The binder covered a long, largely hydrophobic surface on an HK97-gp10 family putative phage morphogenesis protein from Bacillota. This surface ran from the target's N-terminal tail and first helix across its C-terminal helix to a neighbouring loop and strand.

Target sequence: MGLNVDFSKLNNKISKLANKANQKNIDKALDKGDIVLKRAMRNEVPKDTGELKRSIGEINRKGKGTKRTSTVGINSDDREVIERGYYQEHGTKRISGKKWMKRASKNSKDKVLEVMAKSLKEDMKDS

Starting binder sequence: HHNASLSELEKGPLANLFAAVVIEEAESIRAEGREDVKALIKETVAELKKAGKPDLIDAVVESMQDQLRRLIRDFNRRLRKIIKKIRAN

Modelled complex:
């Protein structure tokens, strides 16, 4: 009894840590990152296009594990909204692109990683 | 249609981010375990003295420290497997 150290608490915590490395928790973290990126994109989108601003959201989520990705962009069924956003980002032969999506992504990078790390850390502690 | 992807932000960094969070939490768990055993050793030494068995203190403490070392070794092995899985995905 006194010679046997009970590490069931430690063993339980490492087992739970292994179980918390799952797609559900990764997706939760990506959801938090999406909110930050979406907000940053809505702040950078050309303001003369209210329809474009309202269309910004997650358009797909692909992959597994730590290779899983979420893509935020122009989520619209309206071809003209999609094309306008595309040309405003990339430009045309005659007009330079505004790169508003790239700028939003670059400017929000640190905050995106911060909220994702916070989400993962919270999930690791919930037991 | 979509032109900003969290994959530019997170593909390499996501695995590293996740591994760093797991390592940090594991360090906390390990430290708590070491402190728990340290407290248990103090309690056990006090009980052996009260029972008039101070001759047993060194052997019992060494046994408890050996148990701690084995459990930490096993914990670190499990942690390495978790980190390997995170980085392989």
């Amino acid at each position: 009894m006194g010679l046997n150290v009970d590490f069931s608490k430690l063993n339980n915590k490492i087992s739970k840590l292994a179980n918390k490395a799952n797609q559900k928790n990764i997706d939760k973290a990506l959801d938090k990152g999406d909110i930050v990126l979406k907000r940053a994109m809505r702040n950078e989108v050309p303001k003369d296009t209210g329809e474009l601003k309202r269309s910004i959201g997650e358009i797909n989520r692909k992959g597994k594990g730590t290779k899983r990705t979420s893509t935020v962009g122009i989520n619209s069924d309206d071809r003209e909204v999609i094309e306008r956003g595309y040309y405003q980002e990339h430009g045309t032969k005659r007009i330079s692109g505004k790169k508003w999506m790239k700028r939003a992504s670059k400017n929000s990078k640190d905050k995106v990683l911060e909220v994702m790390a916070k989400s993962l850390k919270e999930d690791m502690k919930d037991s | 249609h979509h032109n900003a992807s969290l994959s530019e932000l997170e593909k390499g960094p996501l695995a590293n981010l996740f591994a760093a969070v797991v390592i940090e939490e594991a360090e906390s768990i390990r430290a708590e375990g070491r402190e728990d055993v340290k407290a248990l050793i103090k309690e056990t030494v006090a009980e052996l003295k009260k029972a008039g068995k101070p001759d047993l203190i060194d052997a019992v403490v060494e046994s408890m420290q050996d148990q701690l070392r084995r459990l930490i070794r096993d914990f670190n092995r499990r942690l390495r497997k978790i980190i390997k899985k995170i980085r392989a995905n």

The 89-residue minibinder began with a loop that lay along the target strand around S70 and V72. Its helix 1 faced target L17 and the stretch from M116 to M124, while its helix 2 followed target V5, F7, I14 and A18. All structures and effects here came from a prediction model and its assessment of the interface, and none was confirmed by experiment. Each variant was made by mutating the parent sequence, meaning the best binder up to that point.

N3H, in the binder's N-terminal loop, left computed binding about the same. Asparagine had only grazed target V72 and M101, whereas the histidine ring rested against I59. Binder L6 meanwhile lost its contact with target D34, so one contact may have offset the other. The mutation was not kept.

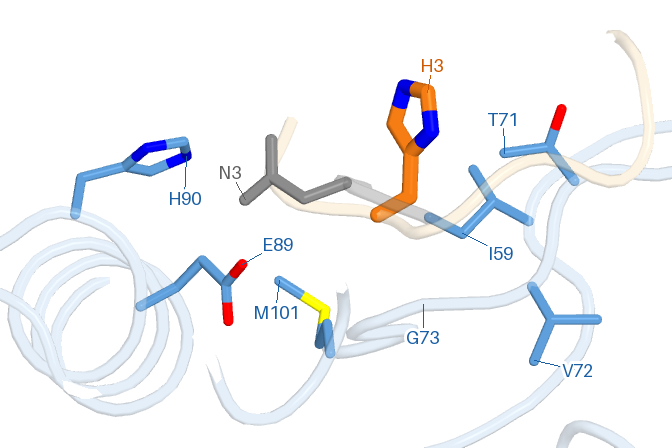
N3H near target I59, V72 and M101, with the old side chain in gray, the new one in orange and target residues in blue. In every panel, a dashed line is a polar contact in that particular model; the description keeps to bonds found in a majority of the models.

A4G, in the same loop, was level with the parent sequence by the score and was set aside. Both residues formed a backbone hydrogen bond with target V72, a bond that needs no side chain. Binder L6 again parted from target D34 without evident cost.

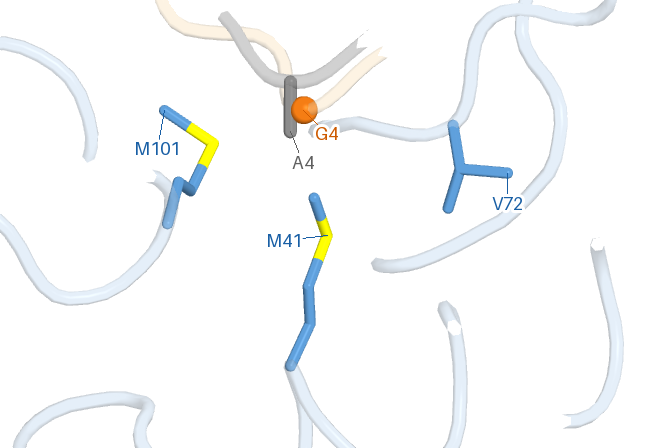
A4G beside target M41, V72 and M101.

With E24D in helix 1, computed binding held steady, and glutamate stayed. Aspartate, one methylene shorter, gave up the salt bridge to target K121. A new bridge between binder D36 and target K9 may have compensated, or the original pair may have contributed little.

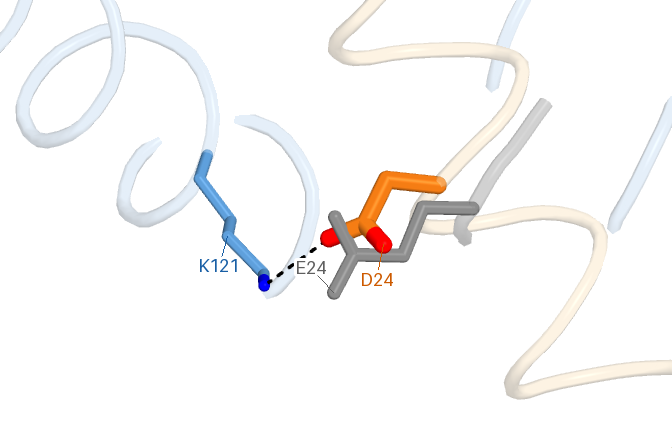
E24D and target K121.

The helix 2 mutation L68F made no appreciable difference by the score and was dropped. Leucine and phenylalanine both lay against target F7, suggesting that either hydrophobic shape would serve. Farther away, binder S7 and A15 lost their contacts with target T69 and T66, respectively.

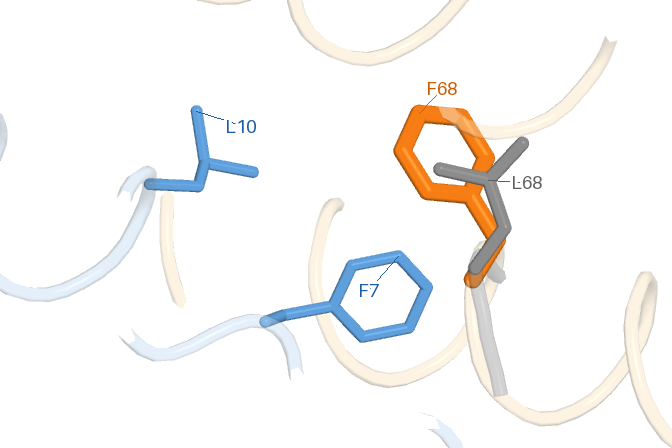
L68F next to target F7 and L10.

L14T, near the start of helix 1, neither raised nor lowered computed binding. Leucine had leaned on T66 in a target loop, while threonine hydrogen-bonded to that residue's backbone. Binder A15 also switched from packing to a backbone hydrogen bond with T66, and the binder's loop shed some contacts. This more polar arrangement offered no net advantage, so L14 remained.

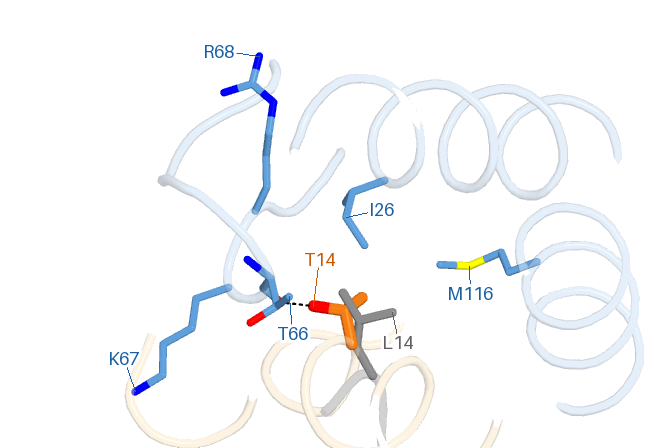
L14T with target I26, T66, K67 and R68.

Toward the end of helix 2, I82V + A88I tied with the parent sequence and was not adopted. The smaller valine still reached target A18 but no longer I14, and residue 88 only brushed target K67 in either form. Binder L6 also lost packing against target D34, L37 and S70. The contacts did not explain why these losses were tolerated.

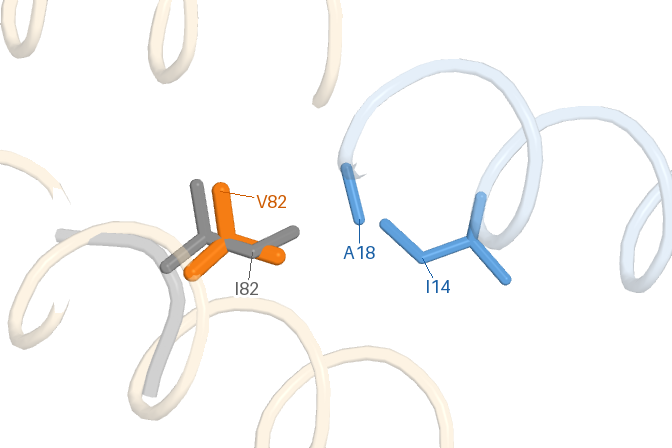
I82V facing target I14 and A18.

L17H in helix 1 left computed binding essentially unchanged. Leucine had covered target M116, A117 and L120, whereas the more polar histidine met L113 and A117. Binder L14 and A15 left target T66, and L14 took up M116, possibly making good part of the loss. The parent sequence kept its leucine.

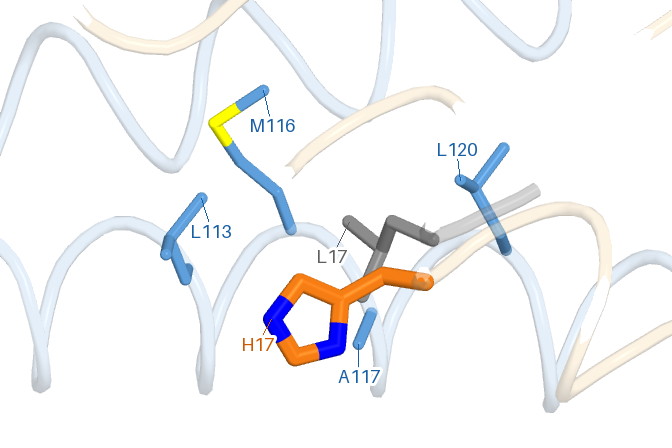
L17H alongside target L113, M116, A117 and L120.

With V21A, in the middle of helix 1, computed binding went up sharply. Valine had pressed against A117, L120 and K121 on the target's C-terminal helix, and alanine retained L120 and K121. Binder E24 gained packing against target K121, as did binder L9 against M116 and binder A4 against M101. Binder L6 and S7 gave up contacts with target L37, S70 and T69.

A plausible reading is that the branched valine was too bulky where the helices met, and that alanine, which also favors helix formation, let them settle together. This variant became the parent sequence.

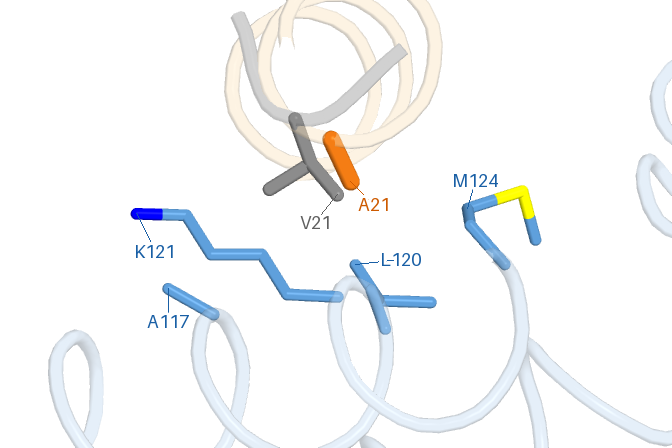
V21A opposite target A117, L120, K121 and M124.

H2L + E25M, pairing a loop mutation with one in helix 1, was far inferior by the score and was rejected. Binder H2 had scarcely reached target I82, but E25 had lain against target L17, M124 and K125. The variant could not be placed reliably on the target, so its new contacts were unknown. Losing a negative charge near a lysine may have hurt, although neither mutation was tested alone.

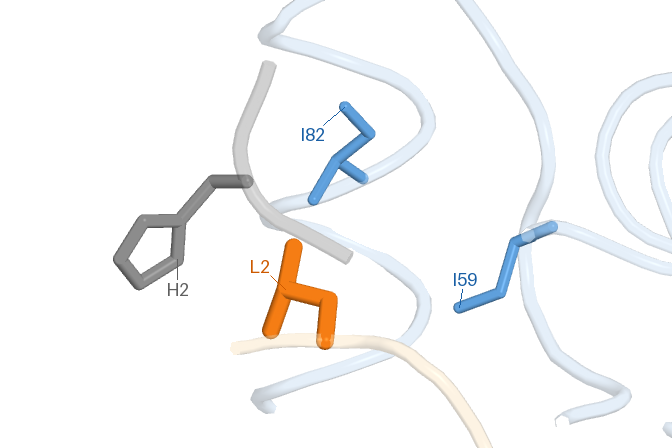
H2L near target I59 and I82, with the variant superimposed on the pose of the parent sequence.

V22F in helix 1 sent computed binding down, and valine was retained. It had made only glancing contact with target L17 and M124, while phenylalanine engaged I14, L17 and A18. Despite some further packing gains, binder D36 lost its salt bridge to target K9, and binder L40 and Q67 lost packing against target V5 and N4. The large ring may have displaced the target's N-terminal region, so a residue with more contacts did not mean a better interface.

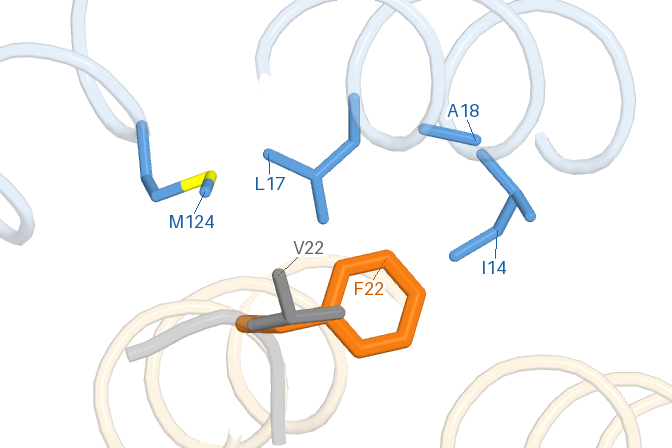
V22F among target I14, L17, A18 and M124.

The loop variant H2N + A4P was comparable to the parent sequence by the score and went no further. Residue 2 remained peripheral, drifting from target I82 toward H90 and M101. Proline kept alanine's contact with target M101 and added M41, while binder S5 met target T71. Extra packing at this end apparently counted for little.

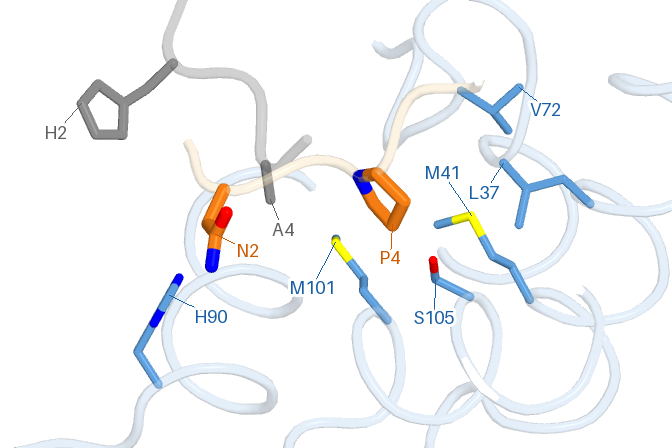
H2N + A4P near target M41, H90 and M101, with the earlier binder superimposed on the new pose.

L71A, in helix 2, was superior by the score and was carried forward. Alanine touched target F7 just as leucine had, while binder L9 lost its contact with target M116 and binder R78 its hydrogen bond to target N11. Those changes did not account for the gain. One possibility is that the smaller side chain left the F7 ring more room to seat itself against the binder.

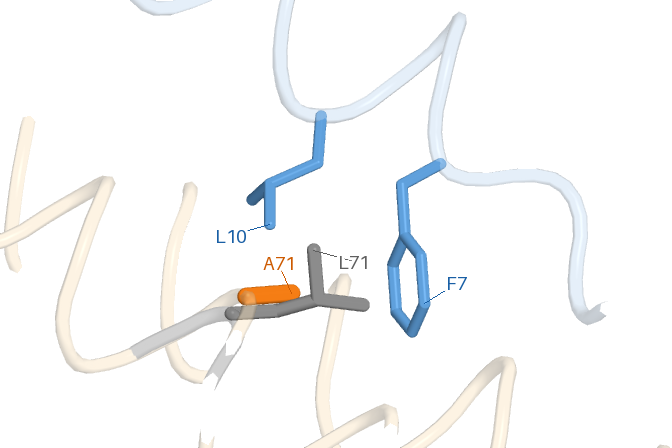
L71A beside target F7 and L10.

When P13E + F18M was introduced into helix 1, computed binding went up. Proline had hardly met target L113, whereas glutamate formed a salt bridge with target K109. Methionine preserved phenylalanine's contacts with target A21, I26 and L120 but released T66 and M124, and binder I29 gained target L17. The new charge pair, a more adaptable hydrophobic side chain, or both could have been responsible. The mutations entered the parent sequence together.

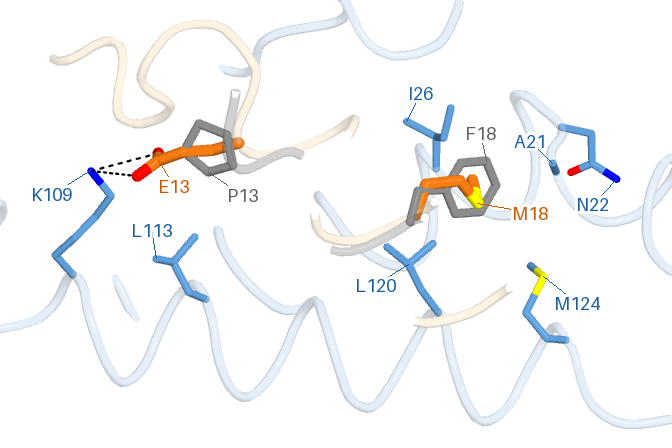
P13E + F18M with target A21, I26, K109, L113 and L120.

Computed binding stayed where it was with L14M in helix 1. Methionine maintained the contact with target T66 and extended to I26, L30 and M116. As with threonine earlier, a different set of contacts brought no benefit, which suggested a permissive position. Leucine was left in place.

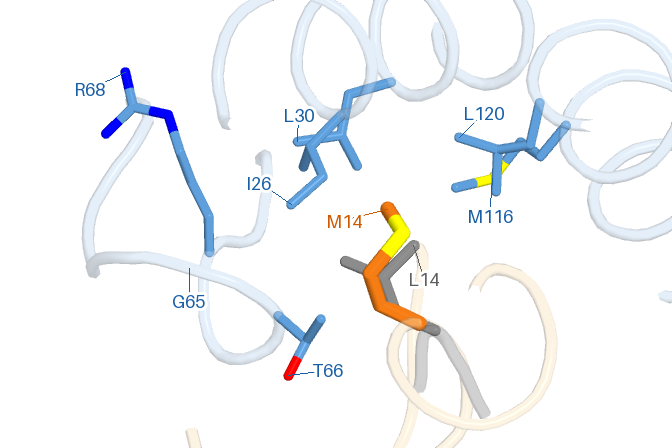
L14M amid target I26, L30, T66 and M116.

I29L, later in helix 1, matched the parent sequence by the score and was not taken up. Isoleucine had spanned target K13 and L17, while its isomer touched only K13. The contact with L17 therefore seemed dispensable from this position.

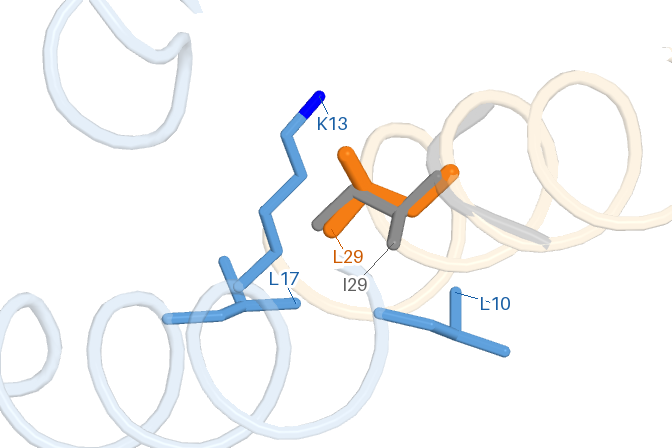
I29L facing target L10, K13 and L17.

R34K + D36E, also in helix 1, had no clear effect on computed binding and was discarded. Neither arginine nor lysine at position 34 held a lasting contact with the target, and both acids at position 36 paired with target K9. Preserving the charges probably preserved whatever these residues contributed.

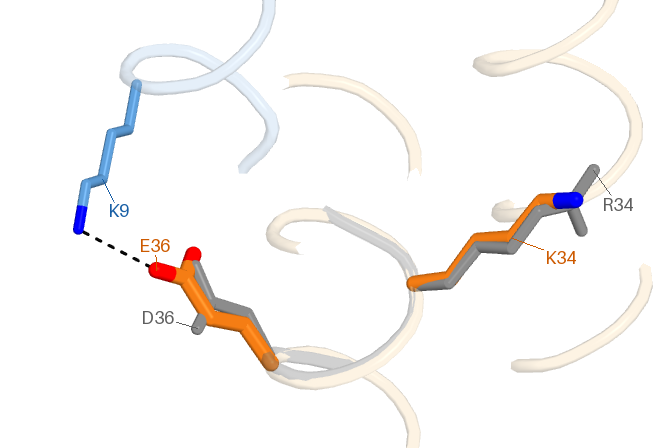
R34K + D36E and target K9.

A4P, now tested alone in the loop, came out even by the score. Proline has no amide hydrogen to donate, and it lost alanine's backbone hydrogen bond with target I74 along with most of the contact with M101. A new salt bridge from binder E10 to target K109 may have balanced this. Alanine stayed.

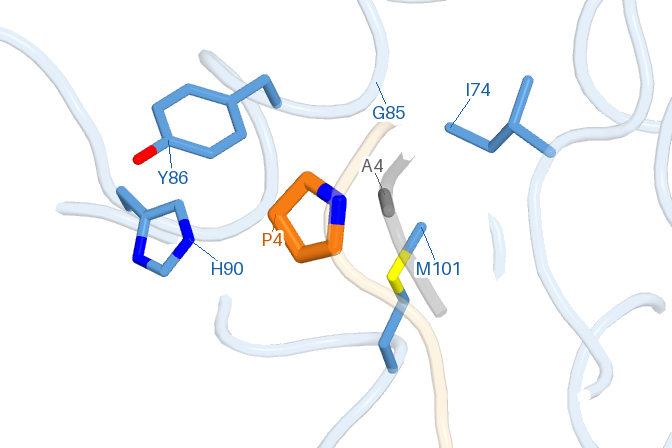
A4P near target I74, Y86, H90 and M101.

The charge reversal R30E in helix 1 left computed binding much as before and was not retained. Arginine had only skimmed target L10, and glutamate found no consistent partner, as might be expected at the margin of an interface.

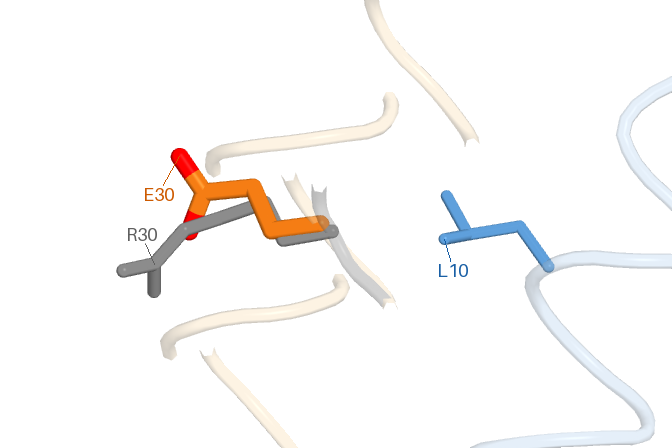
R30E and target L10.

The best design overall carried P13E + F18M + V21A + L71A. It was far superior to the starting binder by the score, and its interface was predicted with confidence.

Final binder sequence: HHNASLSELEKGELANLMAAAVIEEAESIRAEGREDVKALIKETVAELKKAGKPDLIDAVVESMQDQLRRAIRDFNRRLRKIIKKIRAN

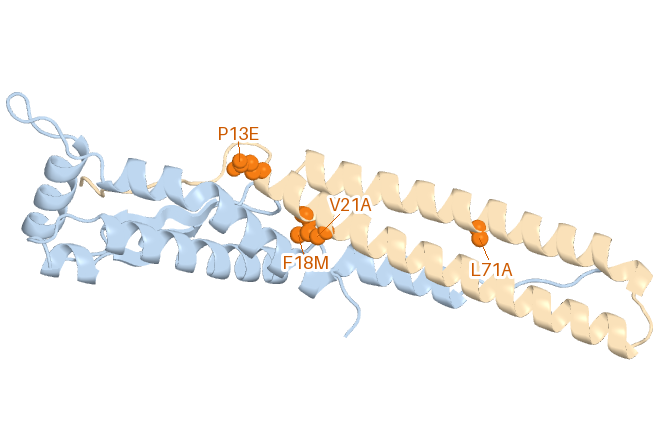
The whole final complex, with the target in pale blue, the binder in pale orange and side chains that differ from the start as orange spheres.

Taken together, the predictions favored a hydrophobic binder face with small residues at particular sites. Alanine was strongly preferred to valine at binder position 21, against target L120 and K121, and was preferred to leucine at 71, against target F7. Larger side chains surrounded them: binder L17 and M18 covered target M116, A117, I26 and L120, while binder V37, L40, M64, L68, F75 and I82 lined the target from L3 to A18. Binder Q67 hydrogen-bonded to the backbone of the target's tail, though it was never varied.

Around this core, the favored design set acidic residues against target lysines, with binder E13 at K109, E24 at K121, E25 at K125, and E32 and D36 at K9. The benefit of glutamate at 13 was seen only together with methionine at 18. The predictions argued against an aromatic ring at binder position 22 and against the combination of leucine at 2 with methionine at 25. Positions 3, 4, 14, 29 and 30 tolerated the changes tried, and fit at the helical core appeared to matter more for computed binding than simply adding contacts.